Biochemist: What is the starting design, and how does it sit? The target is a cupin domain-containing protein from Lacrimispora sp., and the binder is a nanobody.

Target: MFNYNSASPSNLDNTCFRSQPLAPTDYGPNPFTIDISKAVINNNAFRTALWTGAHLQLTLMSIQVGDEIGLEMHPDDDQFLYIESGHGVVLMGTQEDYLYFQQPIFTNSAVFIPAGIWHNVINTGEIPLKLFSIYAPPHHPWGTIHQTKAVAEADANHY

Starting nanobody: QVQLQESGGGLVQAGGSLRLSCAASGRTANIYGLGWYRQAPGKERELVATIYLGRSTNYADSVRGRFTIARDNAKNTVYLQMNSLNPEDTAVYYCNAKIPDYDSPDYDEYWGQGTQVTVSS

Predicted complex (target, then binder):
């Protein structure tokens, strides 16, 4: 109905929570706005790429109770996390077994992960840990959806 | 409440090995980190190693490459394999459990009573 060059209502002529049989896909690289708080809270996938452009990528994440993102290092990306809901711990370090930086994270925590730094995020709370992540430059393929951590691990370990 | 029971300490010659065990019991559901600290006479307690949920580990520089931490989830037990021991490793080794404190940036920690490790030259 609406074209991309005009302000649009956040609700189109539909019932967004009911009328989206397909998961929202990646809306990049088009101009785009969203209530990021609602998007993060409503995401139940381990990872959903929401917007992938030439220079940054935003993903939504939901980490189950007692679970984690997984130990990783991105040699060419800085990464930013914003915690919308839940409680966790971020671990960072210069080697995969030397995670000297440890800080609690909770609602409104911002996390800055430099390229080349090993890191992990653990859900230490009693509800899903919900956050968004920004990679600069983009890290995952456009439109990536990992329903579970296991799917994400299988994708990362693919030969 | 969490109770931690260490075992496996003792006397060993330099170059030798020991394996410490720590069994966690009680309300263990919120433990996100299990590990070991040590304290030599006249010194402050220092980190040795921690294993977190999943496989993430953190080792003190002085023990990296010589010590290995592992967790047996079925037994709620954490192990510290200590190889290539030297006299500077002599200390009381304390098991440590980390539990989140939702009201502050700090964590609640639980400690065992400690087990003595003595490395003779």
């Amino acid at each position: 109905m609406f074209n991309y060059n005009s302000a649009s209502p956040s609700n189109l002529d539909n019932t967004c929570f009911r009328s989206q049989p397909l998961a929202p896909t990646d809306y990049g690289p088009n101009p785009f706005t969203i209530d990021i708080s609602k998007a993060v809270i409503n995401n139940n996938a381990f990872r959903t790429a929401l917007w992938t452009g030439a220079h940054l990528q935003l993903t939504l994440m939901s980490i189950q109770v007692g679970d984690e993102i997984g130990l990783e290092m991105h040699p060419d990306d800085d990464q930013f996390l914003y915690i919308e809901s839940g409680h966790g711990v971020v671990l960072m370090g210069t080697q995969e077994d030397y995670l000297y930086f440890q800080q609690p994270i909770f609602t409104n925590s911002a996390v800055f992960i430099p390229a080349g730094i090993w890191h992990n995020v653990i859900n230490t709370g009693e509800i899903p840990l919900k956050l968004f992540s920004i990679y600069a430059p983009p890290h995952h393929p456009w439109g990536t959806i990992h329903q579970t951590k296991a799917v994400a691990e299988a994708d990362a370990n693919h030969y | 409440q969490v109770q931690l029971q260490e075992s496996g300490g003792g006397l060993v010659q330099a170059g030798g090995s020991l394996r410490l065990s720590c069994a966690a019991s009680g309300r263990t559901a919120n433990i996100y980190g299990l590990g070991w600290y040590r304290q030599a006479p006249g010194k402050e307690r220092e980190l040795v190693a921690t294993i977190y949920l999943g496989r993430s580990t953190n080792y003190a520089d002085s023990v990296r490459g010589r010590f290995t931490i592992a967790r047996d989830n079925a037994k709620n037990t954490v192990y510290l394999q200590m190889n290539s021991l030297n006299p500077e490793d002599t200390a009381v080794y304390y098991c440590n459990a980390k539990i989140p404190d939702y009201d502050s940036p700090d964590y609640d920690e639980y400690w065992g009573q400690g087990t003595q490790v003595t490395v003779s030259s």

Structural biologist: Every structure and binding outcome here comes from computation, not experiment. Numbering the nanobody sequentially, its Tyr32 in CDR1 rests on the target's Val89 and Thr124. In CDR2, Tyr52 and Leu53 cover target Ile122, while Asn58 and Tyr59 meet the target loop around Asp97. CDR3's Tyr102 hydrogen-bonds to the backbone of target Thr124. This is our reference until a mutant beats it.

Biochemist: What happens with Tyr32→Arg plus Tyr102→Ser?

Structural biologist: Computed binding goes down sharply. No reliable pose emerges once both aromatic rings near target Thr124 are gone, and the pairing hides which loss matters.

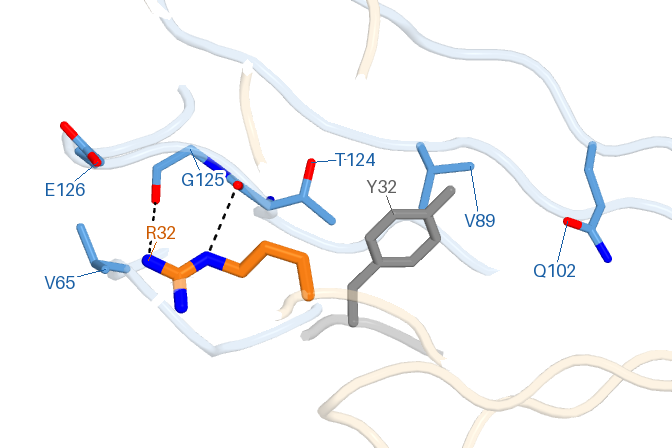
Tyr32→Arg near target Val89 and Thr124, with the old side chain gray, the new one orange and target residues blue. Dashes in these pictures mark polar contacts in a single prediction; the text follows the consensus of the predictions, so the two can differ.

Biochemist: And Pro105→Glu in CDR3?

Structural biologist: It is expected to enhance affinity, and becomes the reference. Proline only grazes target Pro104, whereas glutamate lies against target Phe106. No salt bridge appears, so longer reach or a freer backbone may be responsible.

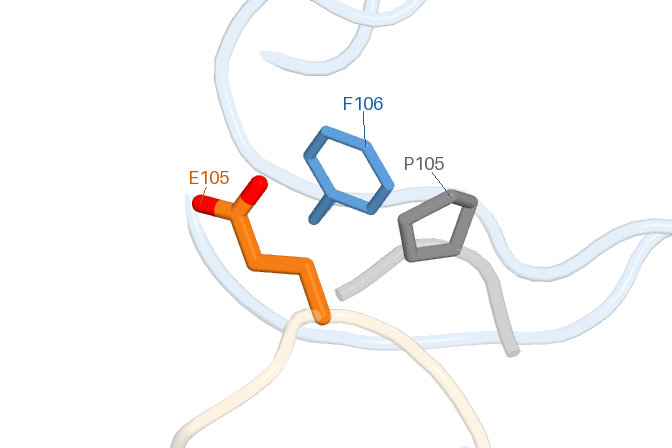
Pro105→Glu beside target Phe106, with the old binder overlaid on the new pose.

Biochemist: How does Tyr52→Trp fare?

Structural biologist: It underperforms in silico. Tryptophan keeps the packing on target Leu91, Gln102 and Ile122 but lacks tyrosine's hydrogen bond to Gln102, which may matter in this pose.

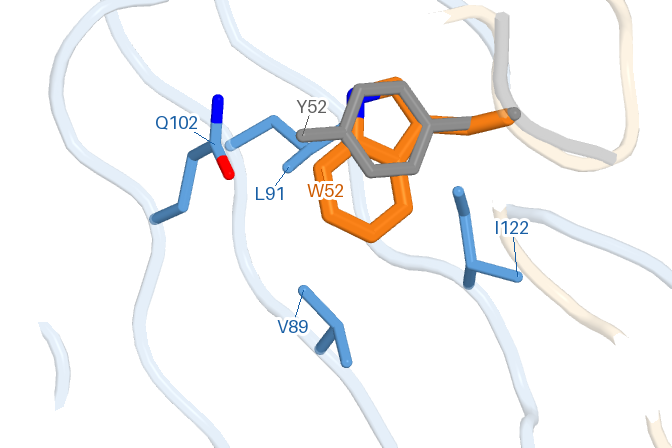
Tyr52→Trp among target Val89, Leu91, Gln102 and Ile122.

Biochemist: What about Tyr52→Val with Tyr102→Val?

Structural biologist: That mutant falls far behind in the prediction, with no dependable pose. Valine may be too short to span target Leu91 and Ile122 from position 52, but neither mutation is isolated.

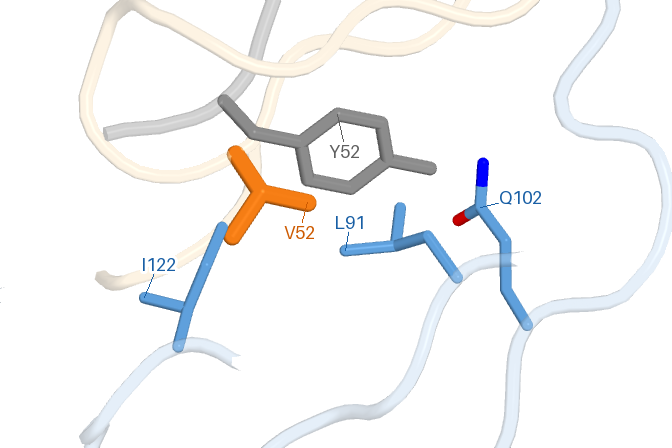
Tyr52→Val near target Leu91, Gln102 and Ile122.

Biochemist: And Lys98→Glu in CDR3?

Structural biologist: It is expected to reduce affinity greatly. The lysine only brushes target Gln102, so contacts don't explain why the pose becomes uncertain. Reversing a charge in an already acidic CDR3 might disturb the loop's shape.

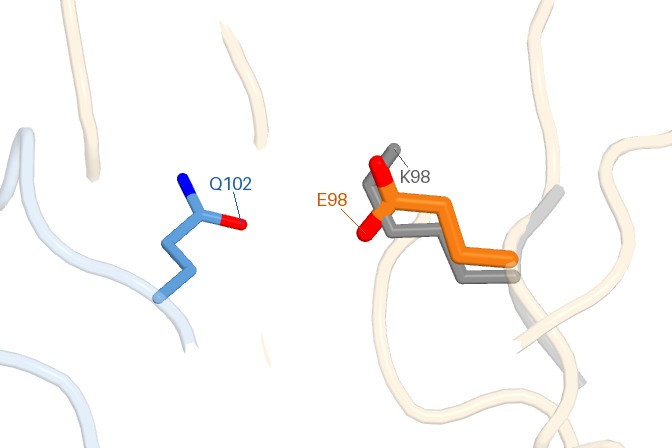
Lys98→Glu near target Gln102.

Biochemist: What does Tyr102→Pro do alone?

Structural biologist: Computed binding holds about level, so the reference stays. Tyrosine touches target His87, Gly125 and Glu126 and bonds to Thr124, while proline makes no lasting contact. This ring seems dispensable, which casts suspicion on positions 32 and 52 in the double mutants.

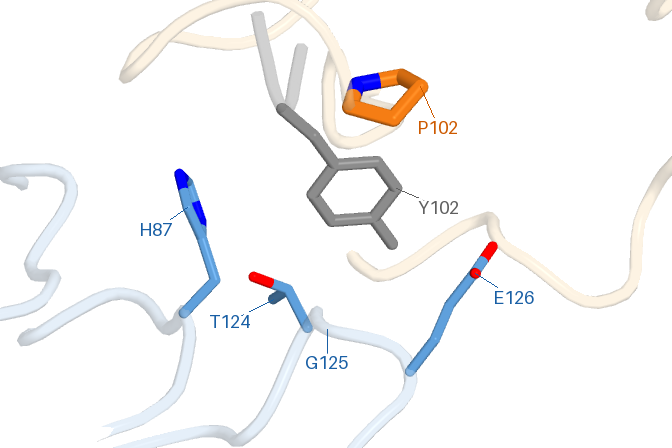
Tyr102→Pro near target His87, Thr124, Gly125 and Glu126.

Biochemist: How about Tyr107→Val in CDR3?

Structural biologist: It comes out ahead in the prediction and is carried forward. Tyrosine has no stable contact, but the smaller valine settles against target Gln102. The pose shifts: binder Leu53 reaches target Thr124 and binder Ser56 bonds to target Glu68, while binder Asn58 leaves target Leu99. The benefit may lie in this reseating.

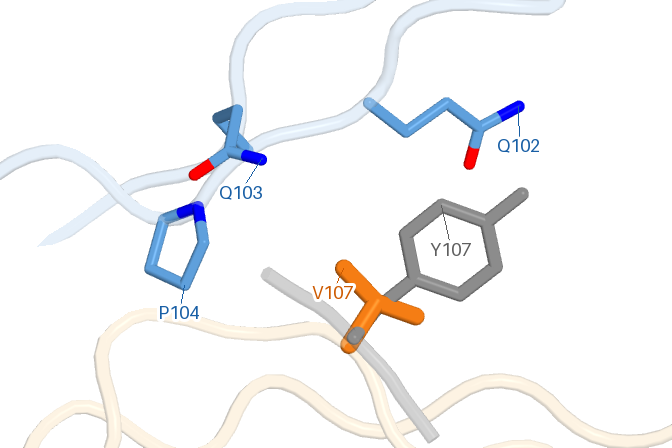
Tyr107→Val near target Gln102, Gln103 and Pro104, with the old binder overlaid on the new pose.

Biochemist: And Ser56→Lys in CDR2?

Structural biologist: Computed binding goes down. Serine hydrogen-bonds to target Glu68 and Asn120, whereas lysine hardly meets Glu68 despite its opposite charge. A short hydroxyl side chain apparently fits better.

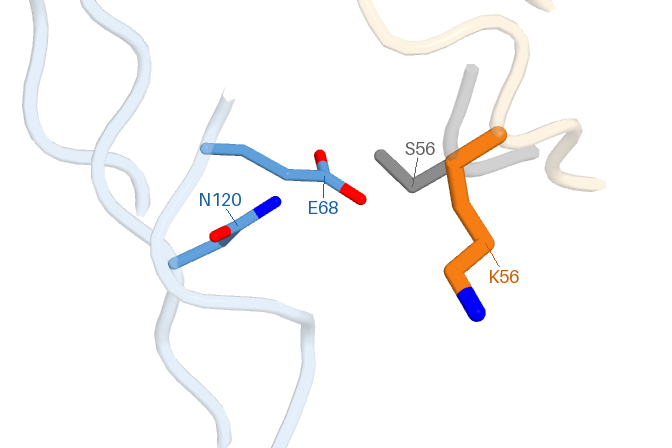
Ser56→Lys beside target Glu68 and Asn120.

Biochemist: What comes of Asn58→Gln with Val107→Ile?

Structural biologist: The pair outperforms the reference in silico and replaces it. Asparagine only leans on target Asp97; the longer glutamine also bonds to its backbone and reaches target Leu99. Isoleucine extends valine's contact with target Gln102 to Val89, Gln103 and Pro104. Either extra carbon could be helping.

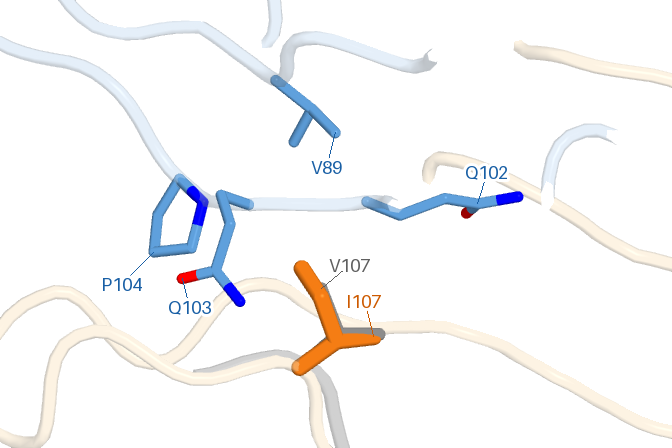
Val107→Ile among target Val89, Gln102, Gln103 and Pro104.

Biochemist: And Tyr52→Phe with Asp106→Glu?

Structural biologist: Predicted affinity is essentially unchanged, and neither is kept. Phenylalanine still covers target Leu91 and Ile122 without bonding to Gln102, suggesting the ring matters more than the hydroxyl. Either acid at 106 merely skims target Pro104.

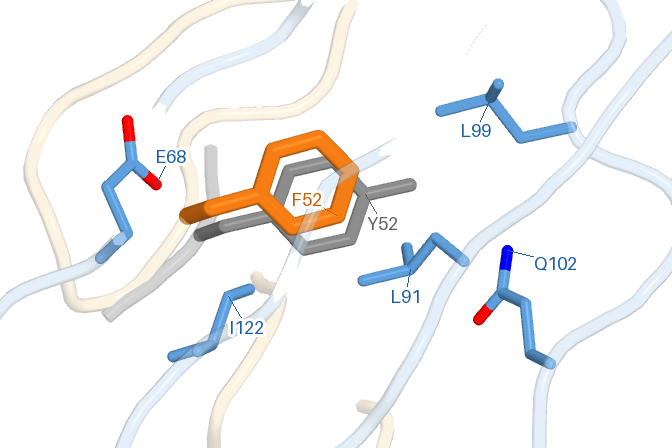
Tyr52→Phe near target Leu91, Gln102 and Ile122.

Biochemist: What does Tyr52→Trp do on this reference?

Structural biologist: It roughly ties in the prediction, so tyrosine stays. Tryptophan again keeps target Leu91 and Ile122 and loses the bond to Gln102, while binder Gln58 gains one to the backbone of target Glu96. Its earlier cost evidently depends on the surrounding design.

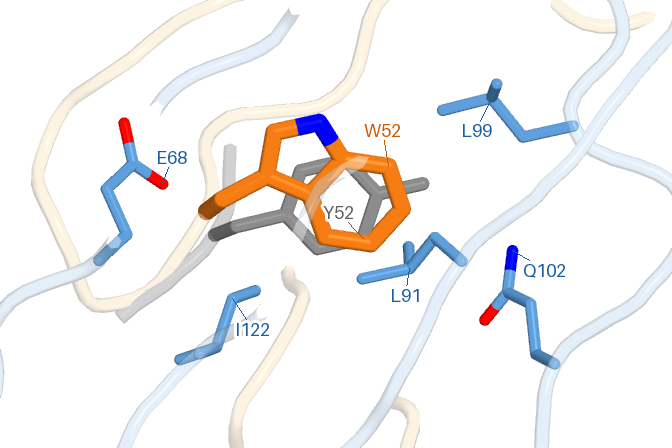
Tyr52→Trp near target Leu91, Leu99, Gln102 and Ile122.

Biochemist: How does Asp106→Ile fare?

Structural biologist: Computed binding barely moves, and aspartate stays. Both side chains only graze target Pro104, so there is probably little surface for a hydrophobic group to bury.

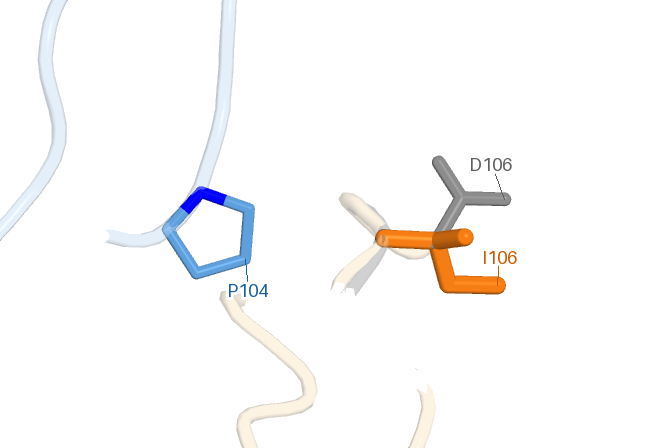
Asp106→Ile beside target Pro104.

Biochemist: What about Tyr32→Lys?

Structural biologist: It underperforms badly in silico. Tyrosine lies across target Val89 and Thr124 and now also bonds to Gln102; with lysine, no trustworthy pose remains. A flexible, charged chain is probably a poor cover for this uncharged patch.

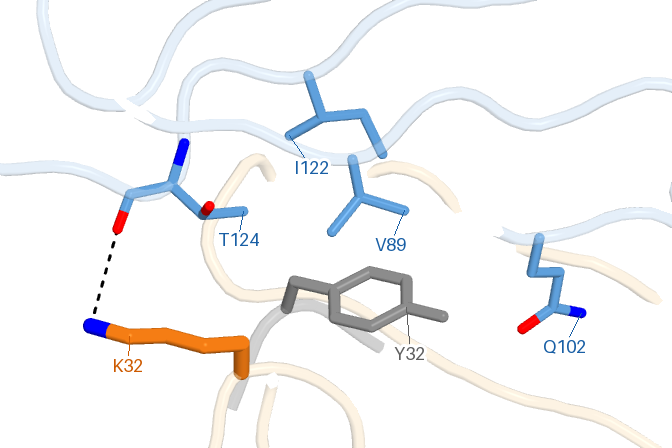
Tyr32→Lys near target Val89, Gln102 and Thr124.

Biochemist: And Gly54→Ser with Arg55→Gly in CDR2?

Structural biologist: Together they are expected to enhance affinity, and both are kept. Serine turns glycine's glancing contacts into packing on target Asp67 and Glu68, with a hydrogen bond to Glu68. Arginine only brushes Glu68, and its replacement makes no lasting contact, though it may ease the turn. A few hydrogen bonds vanish elsewhere, including binder Tyr52's to target Gln102. The credit can't be divided.

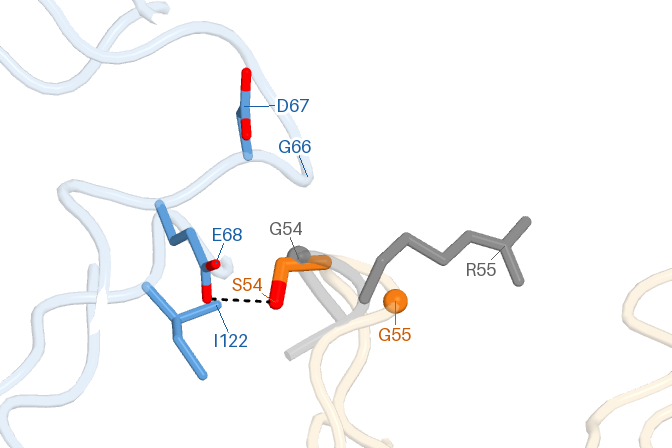
Gly54→Ser and Arg55→Gly near target Gly66, Asp67 and Glu68.

Biochemist: What happens with Tyr32→Thr?

Structural biologist: Computed binding goes down steeply. Threonine keeps target Thr124 but loses Val89 and the bond to Gln102. Since this replacement is uncharged, the ring's size and reach seem to matter too.

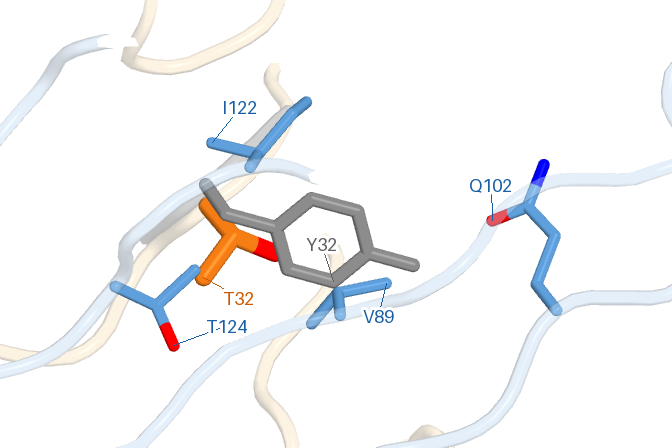
Tyr32→Thr near target Val89, Gln102 and Thr124.

Biochemist: And Tyr32→Thr with Leu53→Trp?

Structural biologist: That mutant comes out far behind in the prediction. Threonine again holds only target Thr124. Leucine fits against target Gly66, Ile122 and Thr124, whereas tryptophan just skims Gly66 and Asn123, and binder Gln58 loses its bond to target Asp97. The bulkier ring offers no rescue, but threonine alone is so costly that tryptophan's own effect is unclear.

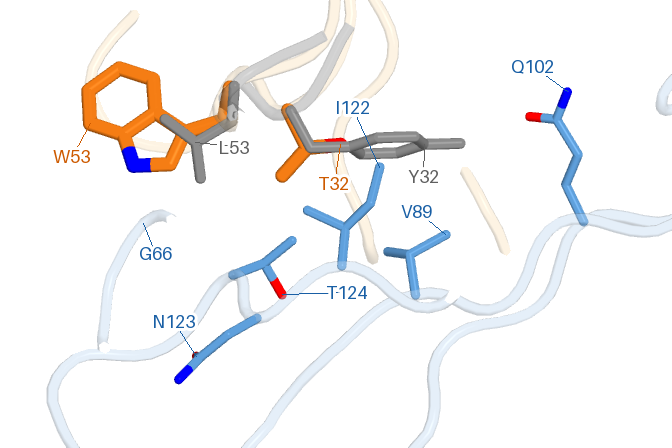
Tyr32→Thr and Leu53→Trp near target Gly66, Val89, Ile122 and Thr124.

Biochemist: Which design is best overall?

Structural biologist: The one carrying Gly54→Ser, Arg55→Gly, Asn58→Gln, Pro105→Glu and Tyr107→Ile. It far outperforms the start in silico, with a confidently predicted interface.

Final nanobody: QVQLQESGGGLVQAGGSLRLSCAASGRTANIYGLGWYRQAPGKERELVATIYLSGSTQYADSVRGRFTIARDNAKNTVYLQMNSLNPEDTAVYYCNAKIPDYDSEDIDEYWGQGTQVTVSS

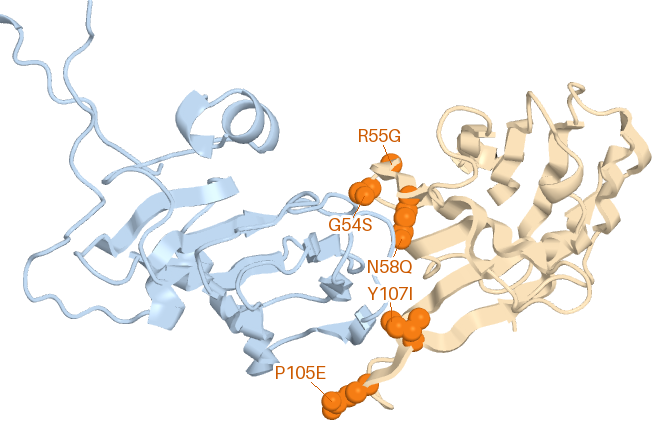
The final complex, with the target pale blue, the binder pale orange and side chains that differ from the start as orange spheres.

Biochemist: So what does this target want from a binder?

Structural biologist: The predictions favor covering its exposed strands with Tyr32 over target Val89 and Thr124, an aromatic at 52 over target Leu91 and Ile122, and Leu53 alongside. A branched aliphatic at 107 suits the target's Gln102 to Pro104 stretch, and Glu105 suits target Phe106.

Around the edge, they favor small hydroxyl side chains at 54 and 56 facing target Glu68, and Gln58 reaching the backbone of target Asp97, though Ser54 and Gln58 each arrive with a partner mutation. Binder positions 102 and 106 look more forgiving.

They disfavor a positively charged or small residue at 32, lysine at 56, and glutamate in place of the binder's Lys98, which seems important despite scarcely meeting the target.